# Fitting a nanobody to an IrrE N-terminal-like domain

How can a binder pair with exposed backbone, cover aromatic side chains and accommodate nearby acids, all at once? This site on the IrrE N-terminal-like domain-containing protein from Facklamia hominis poses that problem.

Target sequence: MLDKIKVGGIDYQIVLKDLDTRGDDKNGQQLGWCVMGDNLIEINEKIHKTRQDQTLIHELTHAMFFEAGLEDEEDLVNRLGLILYQVLKDNDFSWLRR

Starting nanobody: QVQLQESGGGLVQAGDSLRLSCAASGRDASRYLIGWFRQAPGKEREFVAGISGSGRSTHYADFVKGRFTISRDNVKNTVYLQMNSLKPEDTAVYYCAAIRSSRISSREEHYKYWGQGTQVTVSS

Here is the predicted structure of the unmutated complex.
């Protein structure tokens, strides 16, 4: 998994961490989150690798909206994040770096 | 970068309602996720409810579900906590707190900016 990603010129750190809320799991298992104020994305280390990858792209989508000055509504982020994940998985973009 | 001020606390009887307000000021105040916390004497501070910057996502602690409603008015940069069917167990200092994040957190250590608190006292 990446340990950092640049969004709008800002370096976000990516950290695997136990995000399960013990003693207060009534909030459910947290898959990940983005703390835009700290330039930080945390992904739950306890979930399957494929889910970690999808969750990273979901939180990246939050960061993209935030850095673009747009409101990051969860329904919109869910929908675009899933498509972005598939676009990134299904295509080779290395030609853009040449 | 955001400043928070609670208001609306007071002394009420069991079964009454109160509405707390959290006025936010500062740059991009409407983009902050707001959480309400409370602290009763001798107890740890605990999460009550949270709302996203847009107001479209909300989350409630189990002990207040169905009795409290969180909402926000981004024209006024104010978050409200409507507390109905109050019980003596709801007696506490209520704090609002802010963070810029993608999700509501029930953990107080995640919140960077805090109000001064407002006292709610519910007599039996």
């Amino acid at each position: 998994m990446l340990d950092k990603i640049k969004v709008g010129g800002i370096d976000y750190q990516i950290v695997l961490k136990d995000l399960d809320t013990r003693g207060d799991d009534k909030n459910g298992q947290q898959l990940g989150w983005c703390v835009m104020g700290d330039n930080l994305i945390e992904i739950n280390e306890k979930i399957h690798k494929t889910r970690q990858d999808q969750t990273l792209i979901h939180e990246l989508t939050h960061a993209m909206f935030f850095e673009a000055g747009l409101e990051d509504e969860e329904d919109l982020v869910n929908r675009l994040g899933l498509i972005l994940y598939q676009v990134l998985k299904d295509n080779d973009f290395s030609w853009l770096r040449r | 970068q955001v400043q928070l001020q609670e208001s609306g606390g007071g002394l009420v009887q069991a079964g009454d309602s109160l509405r707390l307000s959290c006025a936010a000021s500062g740059r991009d105040a409407s983009r902050y996720l707001i959480g309400w916390f409370r602290q009763a004497p001798g107890k740890e501070r605990e999460f009550v409810a949270g709302i996203s910057g847009s107001g479209r996502s909300t989350h409630y602690a189990d002990f207040v579900k169905g009795r409290f409603t969180i909402s926000r008015d981004n024209v006024k940069n104010t978050v409200y906590l409507q507390m109905n069917s109050l019980k003596p167990e709801d007696t506490a200092v209520y704090y609002c707190a802010a963070i810029r994040s993608s999700r509501i957190s029930s953990r107080e250590e995640h919140y960077k900016y805090w109000g001064q608190g407002t006292q709610v006292t519910v007599s039996s």

Every structure here is modelled, and each verdict rests on a computed assessment of the interface, not on measured affinity. Numbering is sequential along each chain, without an antibody scheme, and residues belong to the nanobody unless marked as the target's.

## The CDR1 and CDR2 rim and the CDR3 core

Q: In CDR1, R31 rests against target F66 and G69 and hydrogen-bonds to the former's backbone. What does R31E do?

A: Predicted affinity is lower, and no reliable binding pose emerges. Reversing the charge probably sacrifices the hydrogen bond and invites repulsion from the target's acidic loop, E71 to E73.

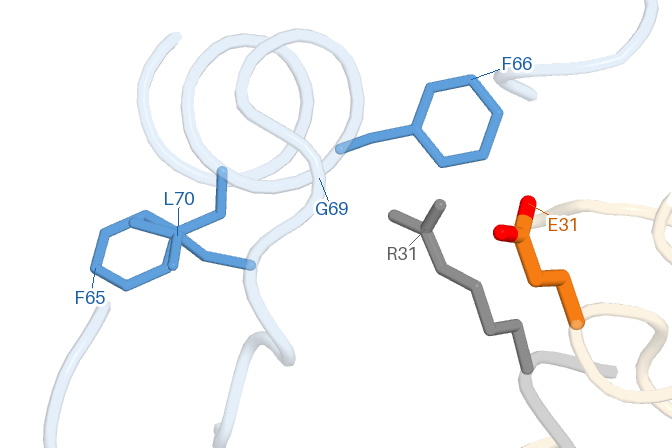
R31E near target F66 and G69, with the old side chain gray, the new one orange and target residues blue. In every panel, a dashed line is a polar contact in that particular model; the discussion ignores those that don't recur across predictions.

Q: G53 has no steady target contact, while H110 lies against target W33. How does G53S with H110Y fare?

A: Predicted affinity is about the same, so neither mutation is kept. S53 grazes target E71, and Y110 adds hydrogen bonds to target K17 and E42. These gains may be offset as R107 nears the like-charged target R22 and H59 loses its hydrogen bond to target N27.

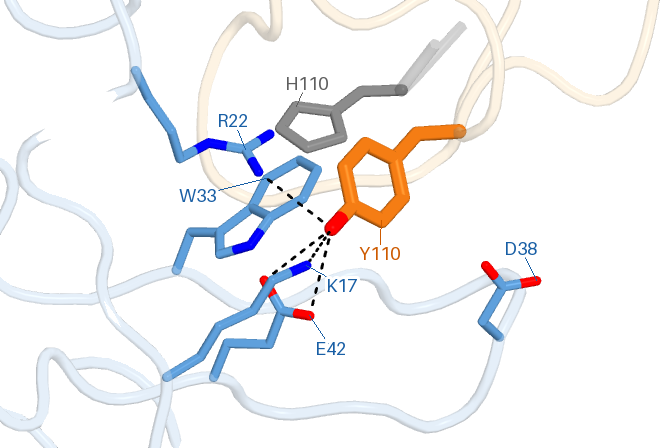
H110Y with target K17, W33 and E42.

Q: H59 hydrogen-bonds to target N27. S102 hydrogen-bonds to target E59 and the target C34 backbone, and touches target H62. What follows from H59Q with S102Q?

A: The pair is computed to be strongly unfavorable, with no dependable pose. Glutamine may be too long for serine's niche, though neither mutation is tested alone.

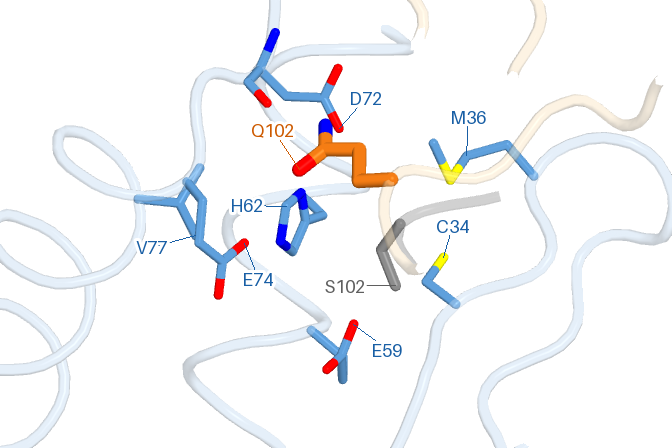
S102Q laid onto the earlier design's pose, near target C34, E59 and H62.

Q: R103 forms salt bridges with target E59 and E74, hydrogen-bonds to the target G32 backbone and lies along target Q30 and W33. S106 brushes target D24. What about R103T with S106D?

A: Predicted affinity is lower and the pose is uncertain. Threonine probably cannot reach arginine's partners, and aspartate may add repulsion.

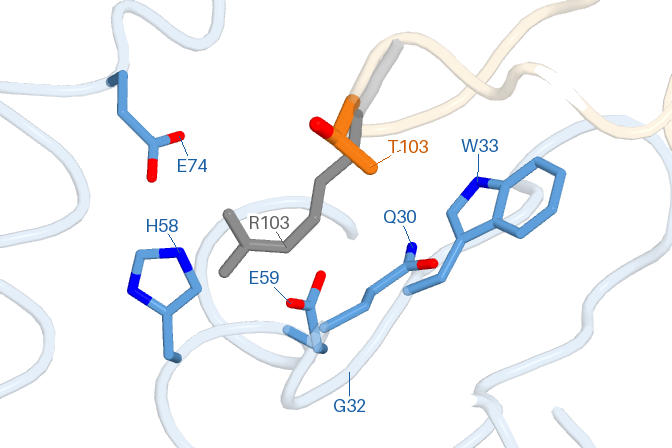
R103T with target G32, W33, E59 and E74.

Q: R31Y with R103K replaces the arginines at target F66 and target E59, respectively. What happens?

A: The variant is computed to be roughly neutral and is set aside. Y31 only skims target G69 and E71, while K103 retains contacts with target G32, W33 and E59. Another long, positive side chain apparently serves at 103.

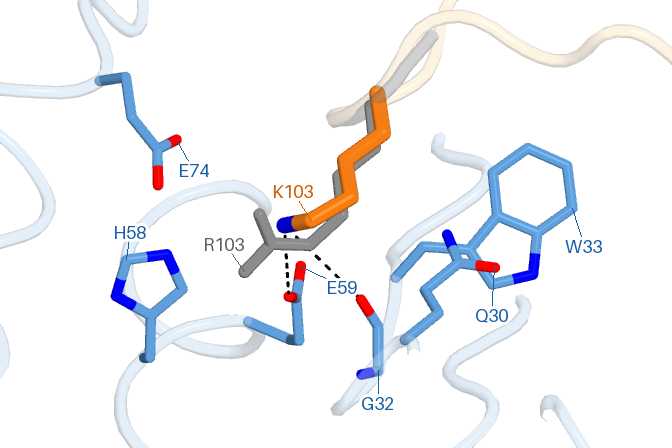
R103K with target G32, W33 and E59.

Q: R100 pairs backbone to backbone with target M36 and G37 and leans on target F66. S101 touches target W33. What comes of R100P with S101K?

A: Predicted affinity is much lower, and the nanobody cannot be placed reliably. Proline lacks a backbone NH and may disrupt the pairing, while lysine may crowd target W33.

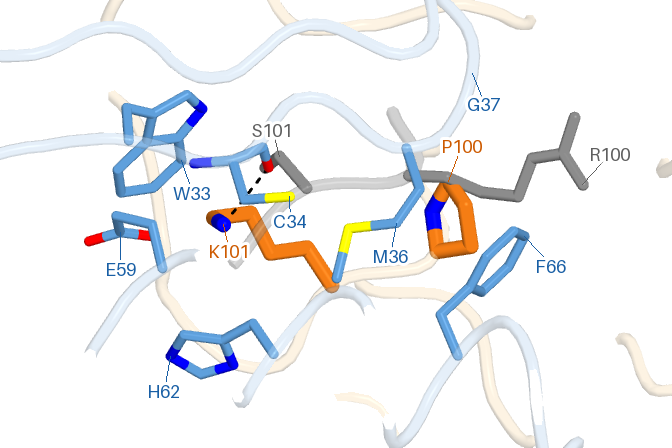
R100P and S101K with target W33, M36, G37 and F66.

Q: G53, in CDR2, has no lasting partner. What does G53K do?

A: Predicted affinity hardly moves, so glycine stays. K53 forms a salt bridge with target D72, perhaps only repaying the cost of desolvating and ordering the lysine.

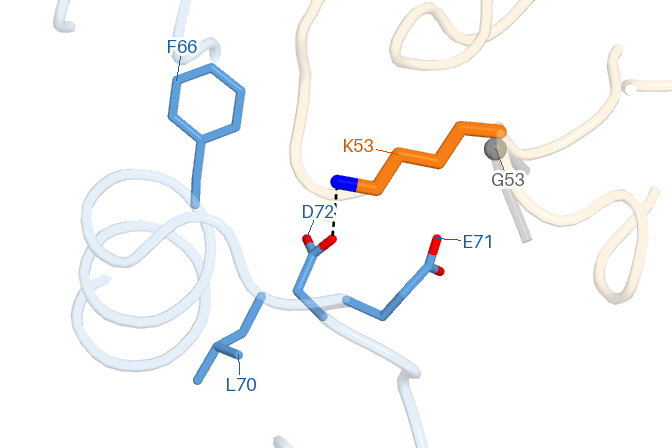
G53K with target E71 and D72.

Q: R100 adjoins target F66, and S106 lightly touches target D24. How does R100H with S106H compare?

A: The pair is computed to be about neutral and is dropped. H100 preserves the backbone pairing and contacts target M36 and F66, while H106 grazes target D25. H59 loses its hydrogen bond and S105 leaves target W33. Arginine seems dispensable at 100.

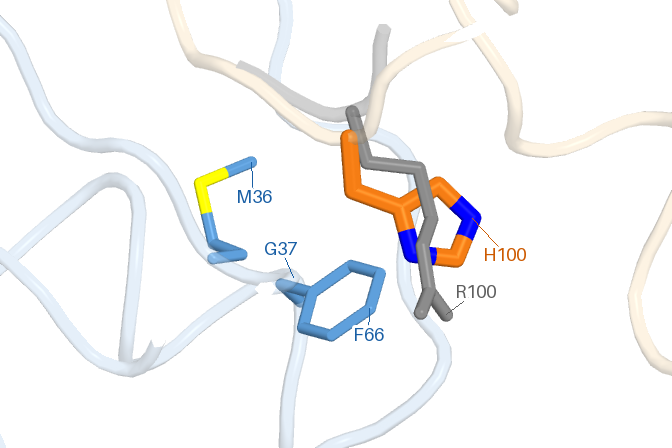
R100H with target M36, G37 and F66.

Q: R31 hydrogen-bonds to the target F66 backbone, and S106 borders target D24. What about R31I with S106E?

A: This variant is computed to be unfavorable and yields no trustworthy pose. Isoleucine's side chain cannot hydrogen-bond, which may contribute, but the earlier tyrosine variant tolerates losing that bond.

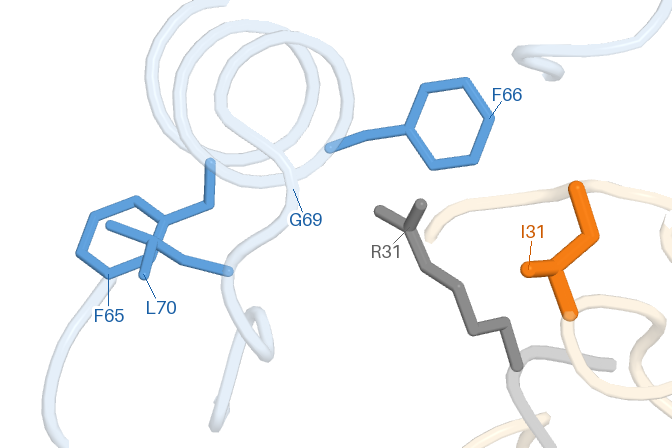
R31I with target F66 and G69.

## CDR3 along target W33 and F66

Q: S101 sits against target W33. What does S101R do alone?

A: Predicted affinity is far lower, with no settled pose. Between two residues that pair with target backbone, there is probably little room for a long, charged side chain. The same could apply to S101K.

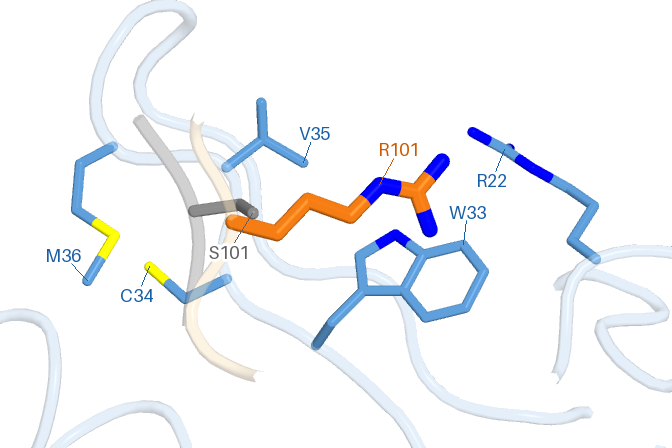
S101R with target R22, W33 and V35.

Q: R100 meets target M36 and G37 through its backbone and also contacts target F66. What is the effect of R100L?

A: Predicted affinity is higher, making this the best design so far. L100 keeps the backbone pairing and nestles against target G37 and F66, although H59 loses its hydrogen bond. A compact hydrophobic side chain likely suits the phenyl ring better than a charged one.

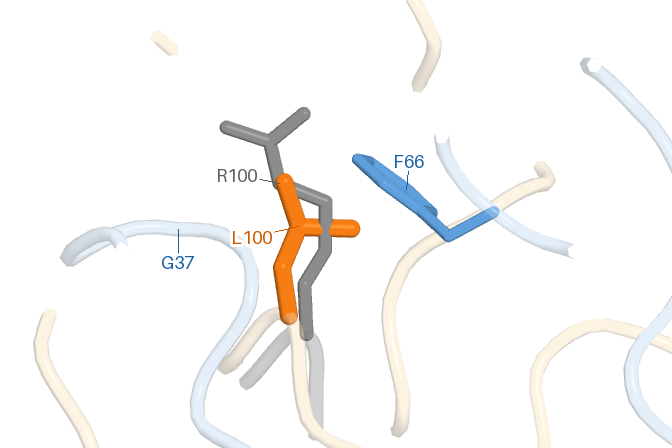
R100L with target G37 and F66.

Q: L100 now rests on target G37 and F66. What does L100Y do?

A: The mutation is computed to be very unfavorable, leaving no credible pose. Since flexible arginine and the smaller histidine both fit, tyrosine's long, rigid shape is the likely obstacle.

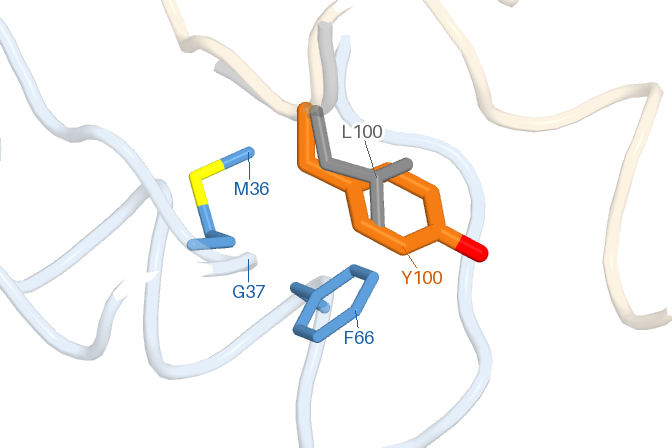
L100Y with target M36, G37 and F66.

Q: Here S54 hydrogen-bonds to target E71, and R103 contacts target Q30, G32 and W33. How does S54K with R103N fare?

A: Predicted affinity is much lower. K54 touches target E71 without a hydrogen bond or salt bridge, and N103 keeps only target W33. Lost polar contacts at either position could be responsible.

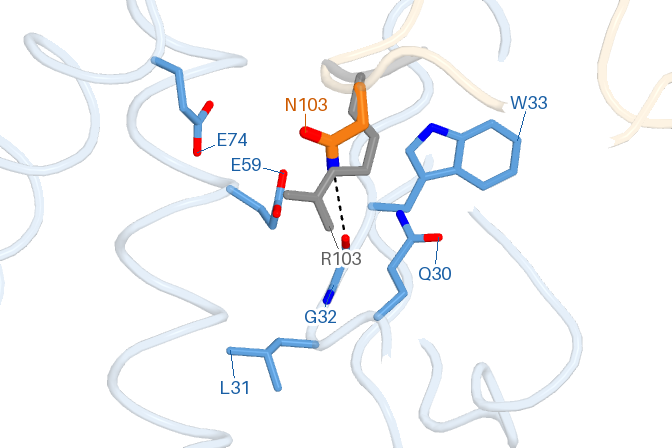
R103N with target Q30, G32 and W33.

Q: S101 and H110 both touch target W33. What follows from S101A with H110D?

A: The pair is computed to be favorable and joins L100 in the best design so far. Both residues still contact target W33, and D110 gains a salt bridge with target R22. That bridge may help, as may a small nonpolar group against the indole, but their shares are unresolved.

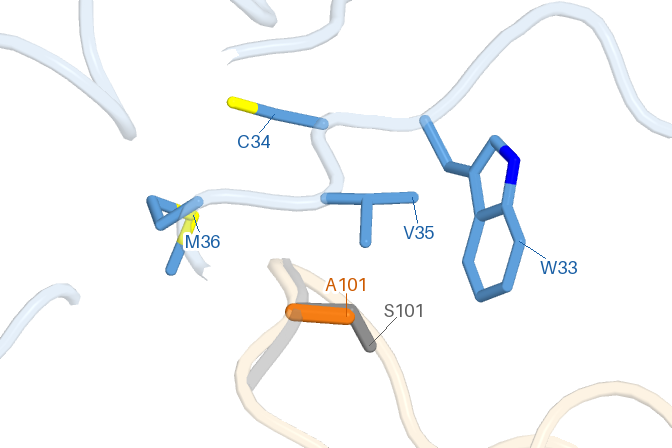
S101A with target W33 and V35.

Q: A101 and R103 lie against target W33, and R103 hydrogen-bonds to the target G32 backbone. What about A101D with R103T?

A: Predicted affinity is far lower, and the pose shifts. D101 takes over L100's pairing with target M36, while T103 pairs with target C34. The loop appears to slip by one residue, perhaps because aspartate is poorly suited to the indole or threonine cannot anchor position 103.

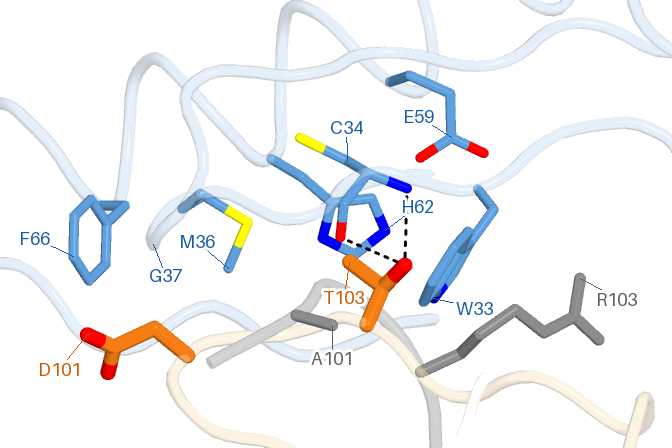
A101D and R103T with target W33, C34, M36 and F66.

## CDR3 and the target's charged border

Q: S106 has no steady partner in the best design so far. What does S106E do alone?

A: Predicted affinity is essentially unchanged, and serine stays. E106 touches target D24, while R103 loses its hydrogen bond to target G32. This tolerance suggests that R31I drives the earlier loss with S106E, although the background differs.

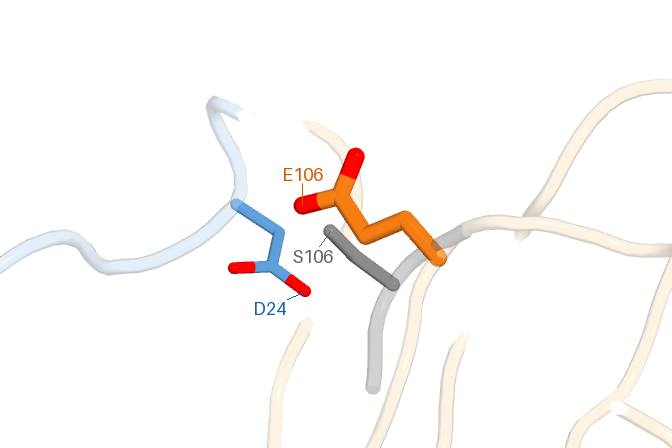
S106E with target D24.

Q: S105 only grazes target W33, and S106 remains unpartnered. How does S105P with S106E compare?

A: Predicted affinity is higher, and both mutations are carried forward. P105 settles onto target W33, and E106 forms a salt bridge with target K26, though D110 nears the like-charged target D24 and R103 loses its bond to target G32. Because S106E alone is neutral, proline likely makes the difference, by covering the indole or stiffening the loop to position E106.

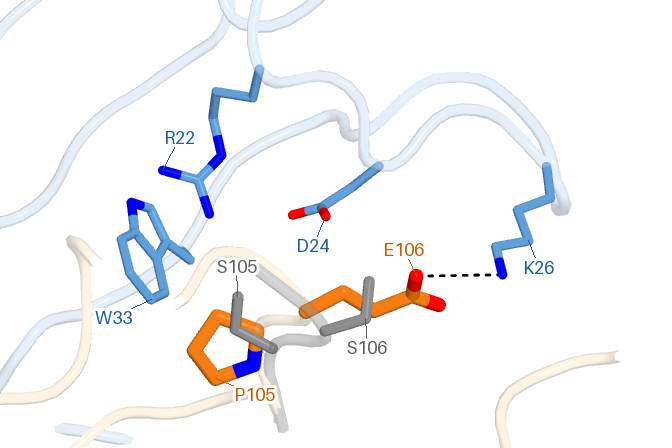
S105P and S106E with target D24, K26 and W33.

Q: L100 contacts target G37 and F66, and K112 forms a salt bridge with target D38. What comes of L100D with K112M?

A: The variant is computed to be strongly unfavorable and is discarded. D100 retains the backbone pairing but sets a charge against target F66, and M112 makes no steady contact. Both desolvating the acid and losing the bridge could be costly.

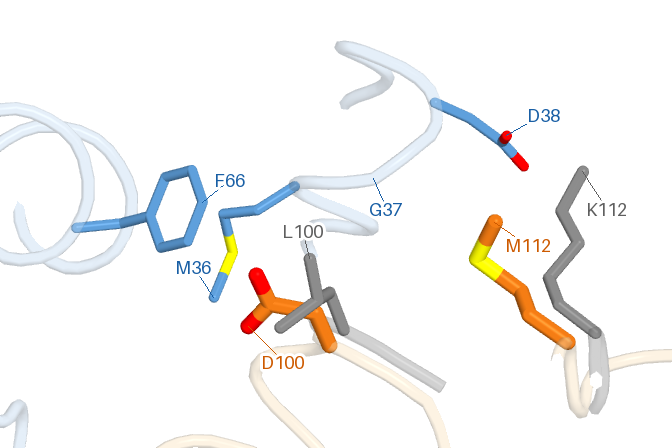
L100D and K112M with target G37, D38 and F66.

## The whole interface

The best design overall carries R100L, S101A, S105P, S106E and H110D. Its predicted affinity is much higher than the starting nanobody's, and its interface is modelled with confidence.

Final sequence: QVQLQESGGGLVQAGDSLRLSCAASGRDASRYLIGWFRQAPGKEREFVAGISGSGRSTHYADFVKGRFTISRDNVKNTVYLQMNSLKPEDTAVYYCAAILASRIPEREEDYKYWGQGTQVTVSS

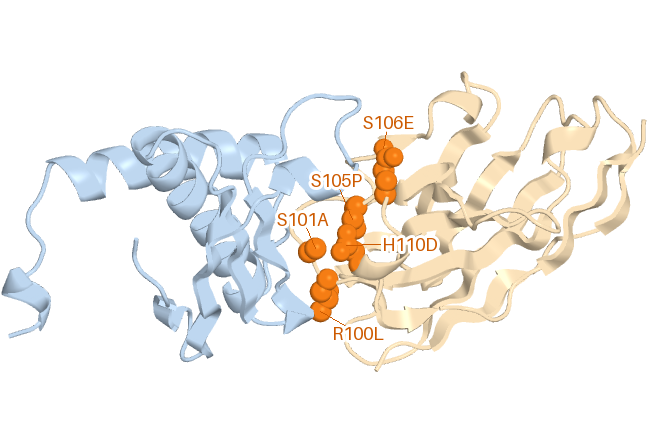
The final complex, with the target pale blue, the nanobody pale orange and mutated side chains as orange spheres.

The predictions favor a CDR3 whose backbone pairs with target M36 and G37 at position 100 and with target C34 at 102. Leucine is preferred at 100, beside target F66, followed by a small residue at 101 and serine at 102. Position 103 appears to need a long, basic side chain. I99, A101, R103, P105 and D110 together surround target W33.

Around this core, the favored design matches charges locally: R56 with target E71 and E73, R103 with target D24, E106 with target K26, D110 with target R22, and K112 with target D38. R31 hydrogen-bonds to target backbone at the rim. An extra salt bridge alone does not guarantee higher predicted affinity.

The clearest things to avoid are glutamate at 31, tyrosine at 100 and arginine at 101. Paired mutations also argue, less directly, against proline or aspartate at 100, other charges at 101, glutamine at 102 and short side chains at 103.